The target is lysophospholipase L1 from Butyrivibrio, possibly a single domain of it.

Target sequence: MKKIYAFGDSNTYGFDPRIGGVGRYPKNIRWTGVIDLMHEYEVNNQGYNGLSIPYSDSSIASIGRSIKEYSPDMILIMIGSNDLLNMSPASCENVGIRLRHFLLTLCDCIPEHVQRMVLVAPPKMSLGDWTDSVIVNESHKFGTVYEAIASEKGLTFLNACEWDLPLCYDGVHLTEEAHLHFAEKIISFAY

Starting minibinder sequence: MTKKEAYRAFQKAKQELLEEAPEEFLERFGSDDSDDDDDDDDTDKAFERFLSEHFGDDFLDLLKQ

Predicted complex (target, then binder):
């Protein structure tokens, strides 16, 4: 059974923004759980609601150690949406600066794992309770910015920004349908 | 404190703990989907318990409204 380490934020965690719910999609709906339940892959879900790109050398080194201890066959990294949401003004180029530093430092910590790393550009955002037109327009650049960074570092790249993933009313979080579609894309790639 | 303010404080505390004490963060709050667990492993639930210890149960109740 192959092992996947999935590092990210609320869209990796499986956050369900619907009012009155438990706040997380069930395992058979969130994309990491769908893949895990196929019993061909074990998925270590390291998604954290609200998390921005780690920036300290110590946090990045500790994530590297966590990856080494898990000893995965594939490492999925999808993060940067919260950076875009929280910076003023929103700038995908500036998210890219943070991402480049994170990946450079992580790759230096775990050079033996670089060939297993897959950079995933986050989904485009839509207008919703958490977004405005500037944030949405900048989120459309995730694919181009992240692809350039993956090329510089020789990382495998997946462009979720192009997967037409339906979002919840907040304009940020994946719907149930989007989680299932995301899982299909990862499975298709991993095959 | 409003629900929105509580949510942002919760998320900010999470980031700060990762950056200031990353080994503790990963040891206490890391989860994975690989086990036969029903739905008991939840990184945010573990972190909610940690924050309840520091901010009190009223803060946690506000987050869950």
């Amino acid at each position: 059974m192959k092992k996947i380490y999935a590092f990210g934020d609320s869209n990796t965690y499986g956050f369900d923004p619907r009012i009155g719910g438990v706040g997380r999609y069930p395992k058979n709906i969130r994309w990491t759980g769908v893949i895990d339940l196929m019993h061909e892959y074990e998925v270590n879900n390291q998604g954290y609601n609200g998390l921005s790109i780690p920036y300290s050398d110590s946090s990045i080194a500790s994530i590297g150690r966590s990856i080494k201890e898990y000893s995965p066959d594939m490492i999925l990294i999808m993060i940067g949406s919260n950076d875009l949401l929280n910076m003023s003004p929103a700038s995908c180029e500036n998210v890219g600066i943070r991402l480049r530093h994170f990946l450079l430092t992580l790759c230096d910590c775990i050079p033996e794992h670089v060939q297993r790393m897959v950079l995933v550009a986050p989904p485009k955002m839509s207008l919703g309770d958490w977004t405005d037109s500037v944030i949405v327009n900048e989120s459309h650049k995730f694919g181009t910015v992240y692809e350039a960074i993956a090329s510089e570092k020789g990382l495998t790249f997946l462009n979720a920004c192009e997967w037409d993933l339906p979002l919840c009313y907040d304009g940020v979080h994946l719907t149930e349908e989007a989680h299932l579609h995301f899982a299909e894309k990862i499975i298709s790639f991993a095959y | 404190m409003t629900k929105k303010e509580a949510y942002r404080a919760f998320q900010k505390a999470k980031q700060e703990l990762l950056e200031e004490a990353p080994e503790e963060f990963l040891e206490r709050f890391g989860s994975d989907d690989s086990d036969d667990d029903d739905d008991d492993d939840d990184t945010d639930k573990a972190f909610e318990r940690f924050l309840s210890e520091h901010f009190g149960d009223d803060f946690l109740d506000l987050l869950k409204q």

Every structure here, and every gain, loss or lack of change in binding, is a computational estimate and not a measurement.

## Variant 1: Glu19→Arg/Gly30→Tyr/Asp44→Thr

Glu19→Arg/Gly30→Tyr/Asp44→Thr makes a far poorer predicted binder than the starting design, which remains the incumbent. The variant cannot be placed reliably on the target, so only the old contacts offer clues.

Glu19, in the binder's first helix, hydrogen-bonds to the backbone of target Tyr55 and Ser56 and to the Ser56 and Ser59 side chains. A carboxylate suits such a cluster of donors, whereas arginine is itself a donor. Binder Gly30, in a loop, only grazes the target, and Asp44, in the third helix, hydrogen-bonds to target Asn49. Losing Glu19 is a plausible cause, but the mutations cannot be separated here.

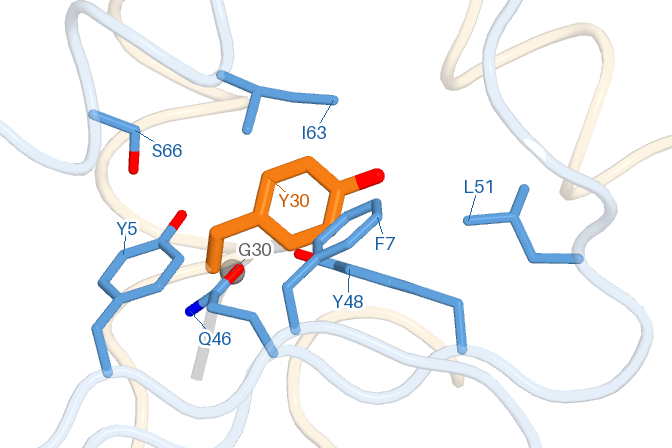
Gly30→Tyr, overlaid on the earlier design's pose near target Gln46, Tyr48 and Ile63, with the old side chain gray, the new one orange and target residues blue. Throughout, dashed lines are the polar contacts of just the one model drawn; the text goes by what most predictions agree on, which may be fewer bonds.

## Variant 2: Leu18→Phe

Leu18→Phe gives a better predicted binder and becomes the incumbent. In the first helix, leucine rests against target Leu51, Pro54 and Ser59. Phenylalanine keeps the Pro54 and Ser59 contacts and reaches Ile63, though Leu51 drops out in this model. The larger ring probably fills this mostly nonpolar patch more completely. Elsewhere, binder Gln11 gains hydrogen bonds to target Asn82 and Asn86.

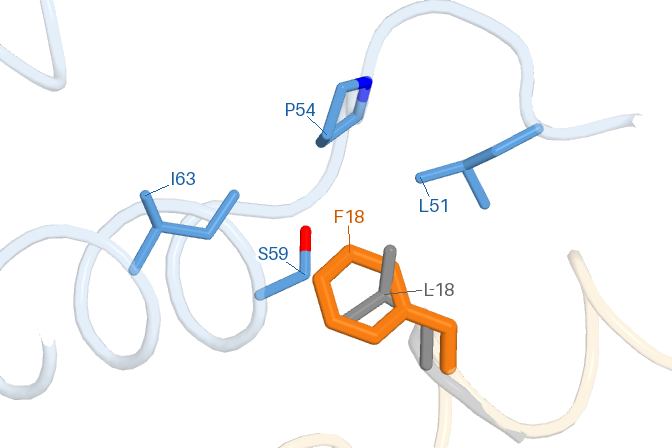
Leu18→Phe among target Leu51, Pro54, Ser59 and Ile63.

## Variant 3: Glu19→Arg/Asp37→Asn

With Glu19→Arg/Asp37→Asn, the design is a much poorer predicted binder, and no dependable complex emerges. Asp37, in the binder's third helix, lies against target Pro26, and asparagine is a conservative replacement. Arginine at 19 is far more drastic, reversing the charge and removing the acceptor that serves the target's Tyr55–Ser59 stretch. It has now appeared in two collapses with different partners, which makes it the likelier culprit.

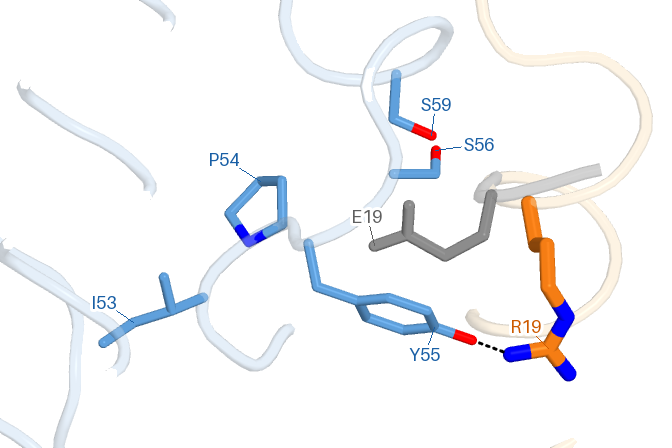
Glu19→Arg beside target Pro54, Tyr55, Ser56 and Ser59.

## Variant 4: Glu23→Tyr/Asp35→Tyr

The pair Glu23→Tyr/Asp35→Tyr yields a poorer predicted binder. Glu23, in the second helix, hydrogen-bonds to target Ser62 and forms a salt bridge with Arg65. Tyrosine still lies against Arg65 and hydrogen-bonds to it, but gives up both the charge pairing and the Ser62 bond. Binder loop position 35 only brushes target Lys27 with either side chain. The lost salt bridge is a reasonable explanation, although binder Gln11 also loses its bonds to target Asn82 and Asn86.

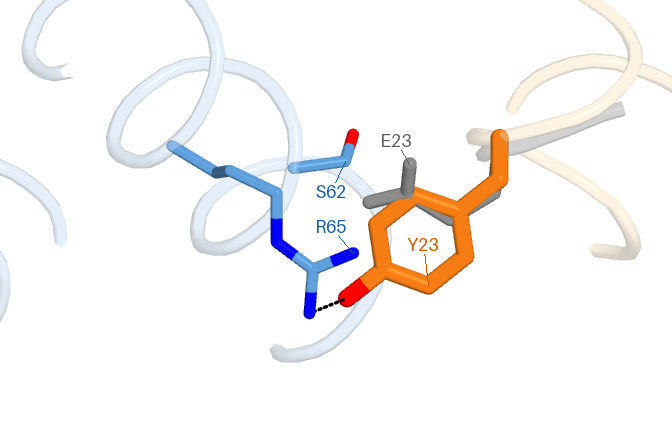
Glu23→Tyr next to target Ser62 and Arg65.

## Variant 5: Arg8→Lys/Leu26→Gln/Phe47→Tyr

Arg8→Lys/Leu26→Gln/Phe47→Tyr is a poorer predicted binder than the incumbent. Position 8, in the first helix, stays marginal near target Asn86. In the second helix, Leu26 sits against target Ser62, while glutamine makes only glancing contact there. In the third helix, Phe47 has no consistent partner, but tyrosine meets target Tyr13 and Asn49 and hydrogen-bonds to the Asn49 backbone.

One position thus gains contacts while another loses them. The net result does not show that each mutation is harmful.

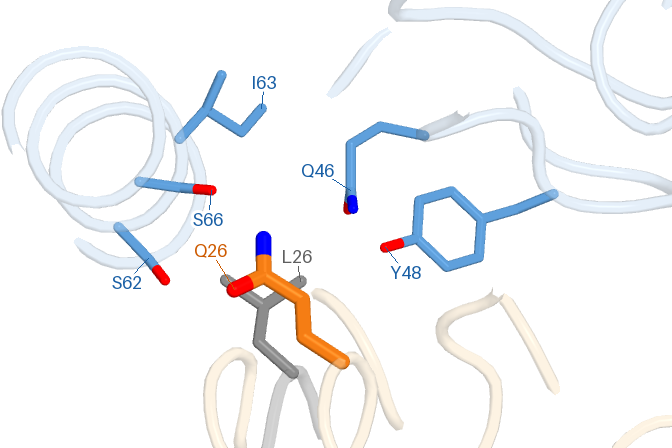
Leu26→Gln near target Tyr48, Ser62, Ile63 and Ser66.

## Variant 6: Phe18→Lys/Asp35→Ser

A far poorer predicted binder results from Phe18→Lys/Asp35→Ser, and its position on the target is uncertain. Binder Asp35 has little contact to lose, whereas Phe18 is seated against target Pro54, Ser59 and Ile63. Lysine would put a charge into that largely nonpolar site, with no obvious partner to offset the cost of shedding its water. This probably matters more than the loop mutation.

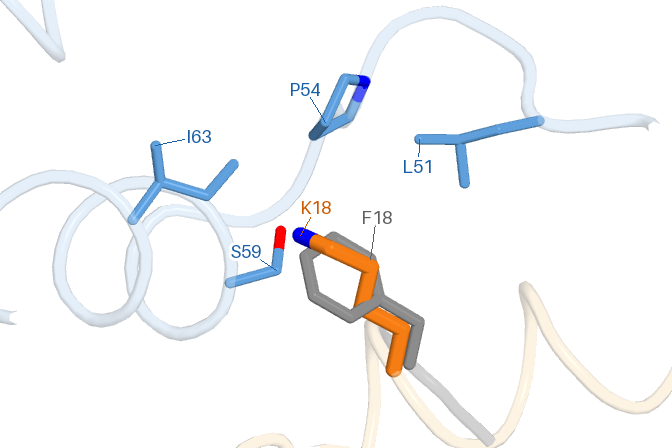
Phe18→Lys amid target Leu51, Pro54, Ser59 and Ile63.

## Variant 7: Leu26→Gln

On its own, Leu26→Gln produces a poorer predicted binder. Glutamine trades leucine's packing against target Ser62 for a hydrogen bond to the same residue. Meanwhile, binder Pro22 loses touch with target Ser58, and binder Asp42 loses its bond to target Tyr13.

A new hydrogen bond is not automatically a gain, since an exposed amide can bond to water just as well. This mutation may also account for some or all of the decline in variant 5.

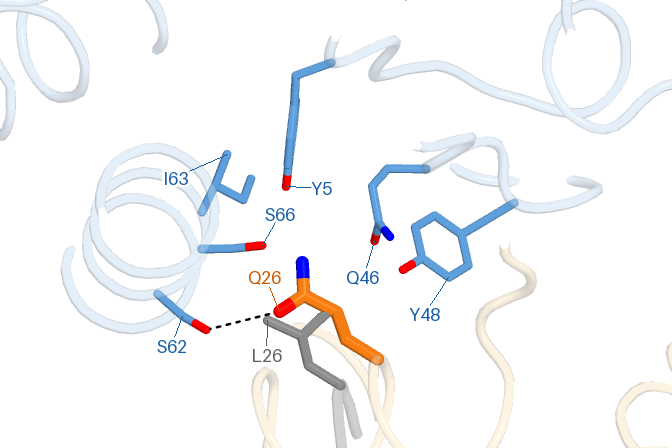
Leu26→Gln with target Gln46, Tyr48, Ser62 and Ile63 nearby.

## Variant 8: Lys14→Met/Leu63→Met

Lys14→Met/Leu63→Met is a better predicted binder, and both mutations carry forward. Lys14, in the first helix, hydrogen-bonds to the backbone of target Asn49, a residue that methionine merely skims. In the fourth helix, binder Leu63 shares a backbone hydrogen bond with target Gly21, and methionine leaves only a faint contact.

These local changes do not explain the improvement. The gains lie elsewhere: binder Phe10 now meets target Asn49, and binder Leu26 and Phe29 meet target Tyr48. The helices may have settled slightly differently, but neither mutation can be credited alone.

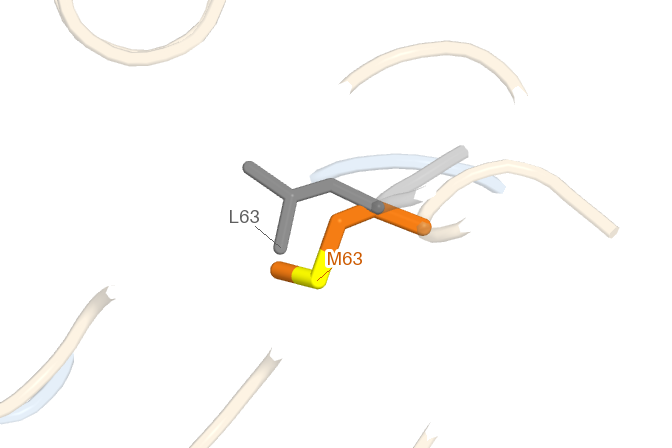
Leu63→Met, with no target residue close enough to be drawn.

## Variant 9: Phe18→Asn/Pro22→Thr/Asp44→Trp

Combining Phe18→Asn/Pro22→Thr/Asp44→Trp leaves a far poorer predicted binder, with no trustworthy binding geometry. In the incumbent, Phe18 covers target Leu51, Pro54, Ser59 and Ile63. Pro22, at the start of the second helix, lies along target Ser58, Ser59 and Ser62, and Asp44 hydrogen-bonds to target Tyr13.

Small, polar asparagine is unlikely to replace the ring's packing, which fits the result with lysine at 18. Removing the rigid proline or adding a bulky tryptophan could also contribute.

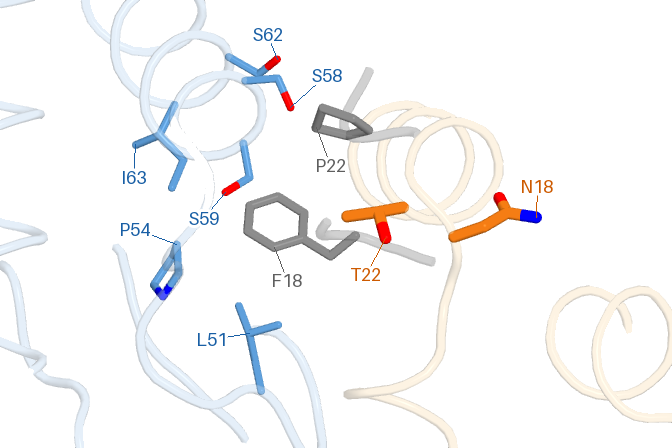
Phe18→Asn and Pro22→Thr, overlaid on the earlier design's pose by target Leu51, Pro54, Ser58, Ser59, Ser62 and Ile63.

## Variant 10: Ser31→Gly

Ser31→Gly is an essentially equivalent predicted binder, so the incumbent stays. This loop serine hydrogen-bonds to target Arg24 and the Asn45 backbone, and its own backbone bonds to target Gln46. Glycine retains only the Gln46 bond. The hydroxyl's contacts apparently add little, as is common in exposed loops.

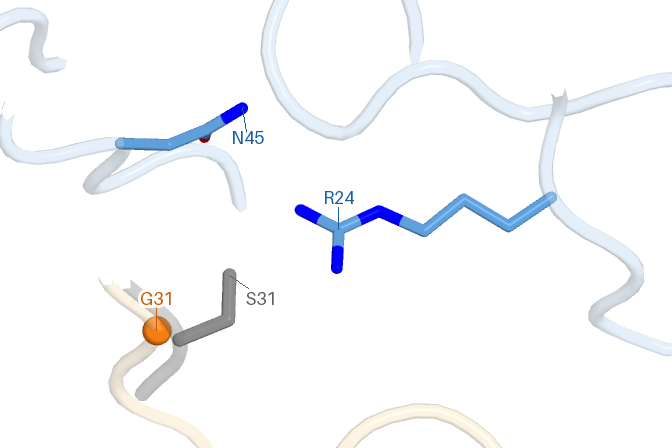
Ser31→Gly close to target Arg24 and Asn45.

## Variant 11: Glu19→Ile/Pro22→Lys

After Glu19→Ile/Pro22→Lys, the design is a far poorer predicted binder and has no well-defined placement. Isoleucine cannot make Glu19's side-chain hydrogen bonds to target Tyr55, Ser56 and Ser59. Lysine replaces the compact proline beside target Ser58, Ser59 and Ser62 with a long, charged chain. Either could be responsible, but the collapse fits a need for an acceptor at 19, since a nonpolar replacement fares no better than a basic one.

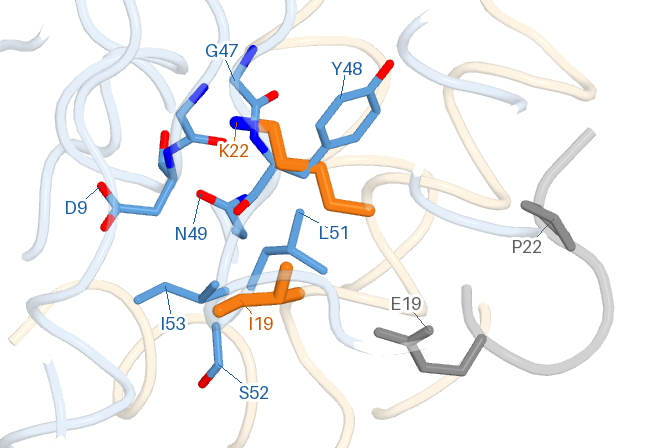
Glu19→Ile and Pro22→Lys, overlaid on the earlier design's pose, with target Tyr48, Asn49, Leu51, Ser52 and Ile53 among the residues drawn.

## Variant 12: Gly30→Ser/Phe47→Tyr

Gly30→Ser/Phe47→Tyr makes a better predicted binder and takes over as the incumbent. Gly30 is only loosely near target Tyr48, whereas serine hydrogen-bonds to target Gln46. Phe47 by now rests against target Tyr13 and Asn49. Tyrosine keeps those contacts, adds Val22 and bonds to the Asn49 backbone, as it did in variant 5. Binder Tyr7 also gains contacts with target Phe15 and Gly21.

Each mutation adds a hydroxyl without sacrificing packing, which may explain the gain, though their shares are unknown.

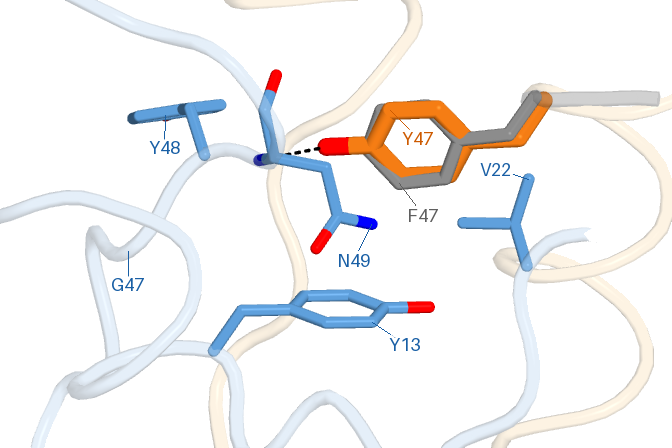
Phe47→Tyr against target Tyr13, Val22 and Asn49.

## Variant 13: Gln11→Ser/Asp44→Ile/Leu51→Ile

The triple mutation Gln11→Ser/Asp44→Ile/Leu51→Ile gives a better predicted binder, and all three are kept. Gln11, in the first helix, touches target Gly50 and hydrogen-bonds to Asn82 and Asn86. The shorter serine loses Asn82, retains the other contacts and adds a bond to the Gly50 backbone. At 44, aspartate's bond to target Tyr13 gives way to isoleucine nestling against target Val22, a natural nonpolar pairing. Binder position 51, also in the third helix, remains at the fringe of Val22.

The contacts point to positions 11 and 44, but neither mutation is tested alone.

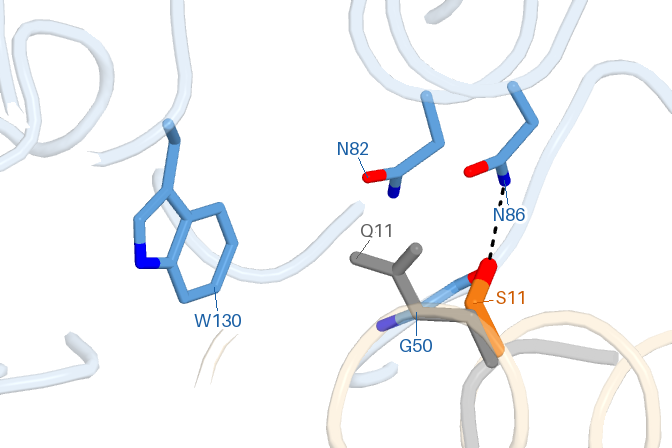
Gln11→Ser near target Gly50, Asn82, Asn86 and Trp130.

## Variant 14: Leu26→His/Asp37→Glu

Leu26→His/Asp37→Glu is neither a better nor a poorer predicted binder, and it is not carried forward. Histidine replaces leucine's packing on target Tyr48 and Ser62 with a hydrogen bond to Ser62. The longer glutamate at 37 comes to rest against target Lys27, which aspartate scarcely reaches.

Glutamine made a similar trade at 26 and lost ground. Histidine's ring may suit the site better, or Glu37 and new hydrogen bonds from the binder's loop may offset a loss.

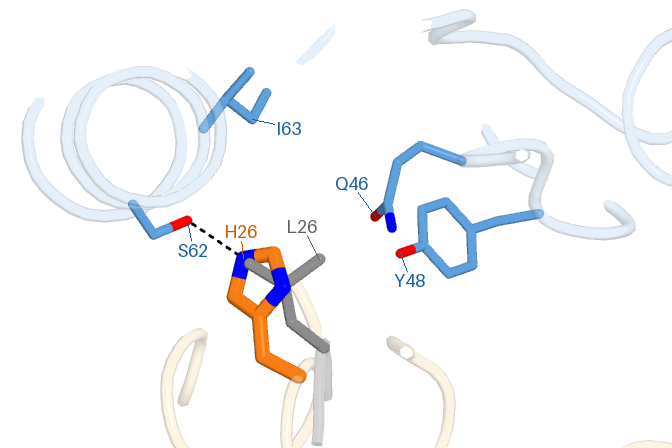
Leu26→His beside target Gln46, Tyr48, Ser62 and Ile63.

## Variant 15: Glu23→Asp

Glu23→Asp is a comparable predicted binder, leaving the incumbent in place. Although shorter, aspartate preserves both the hydrogen bond to target Ser62 and the salt bridge with Arg65. Taken with variant 4, this suggests that charge matters more than length here.

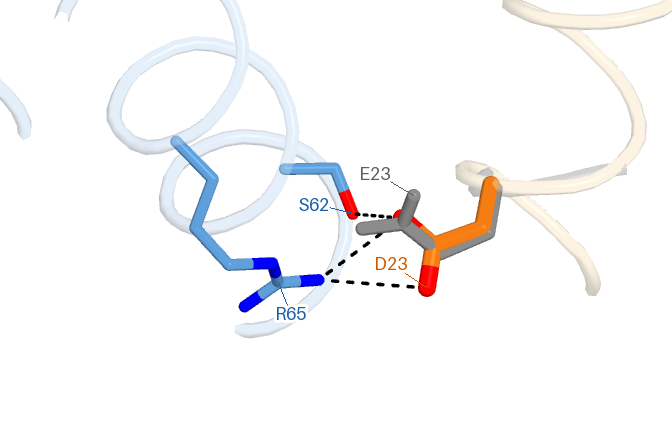
Glu23→Asp facing target Ser62 and Arg65.

## The final design

The best design is variant 13, a far better predicted binder than the start, with a confidently modelled interface. It carries Gln11→Ser/Lys14→Met/Leu18→Phe/Gly30→Ser/Asp44→Ile/Phe47→Tyr/Leu51→Ile/Leu63→Met.

Final sequence: MTKKEAYRAFSKAMQELFEEAPEEFLERFSSDDSDDDDDDDDTIKAYERFISEHFGDDFLDLMKQ

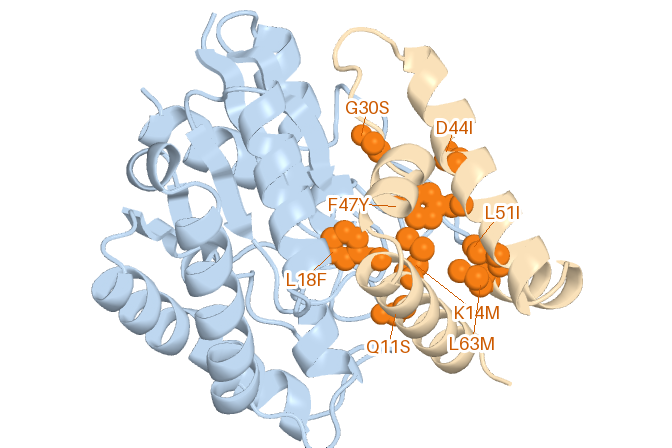
The final complex, with the target pale blue, the binder pale orange and side chains that differ from the start as orange spheres.

## What this target wants

The predictions favor a large nonpolar ring at binder position 18, against target Leu51, Pro54, Ser59 and Ile63. Next to it they favor glutamate at 19, accepting hydrogen bonds from the target's Tyr55–Ser59 stretch. The binder's second helix is best served by proline at 22, either acid at 23 for target Arg65, and leucine at 26 against target Tyr48 and Ser62.

Further support comes from mutations tested only in combination. These are binder Ser11 at target Gly50 and Asn86, Ser30 at target Gln46, and Ile44 and Tyr47 on the target surface formed by Tyr13, Val22 and Asn49. The side chain at binder position 31 appears dispensable.

The predictions disfavor glutamine at 26 and, with less certainty because other mutations came along, polar or charged residues at 18, loss of the carboxylate at 19 or 23, and replacement of Pro22.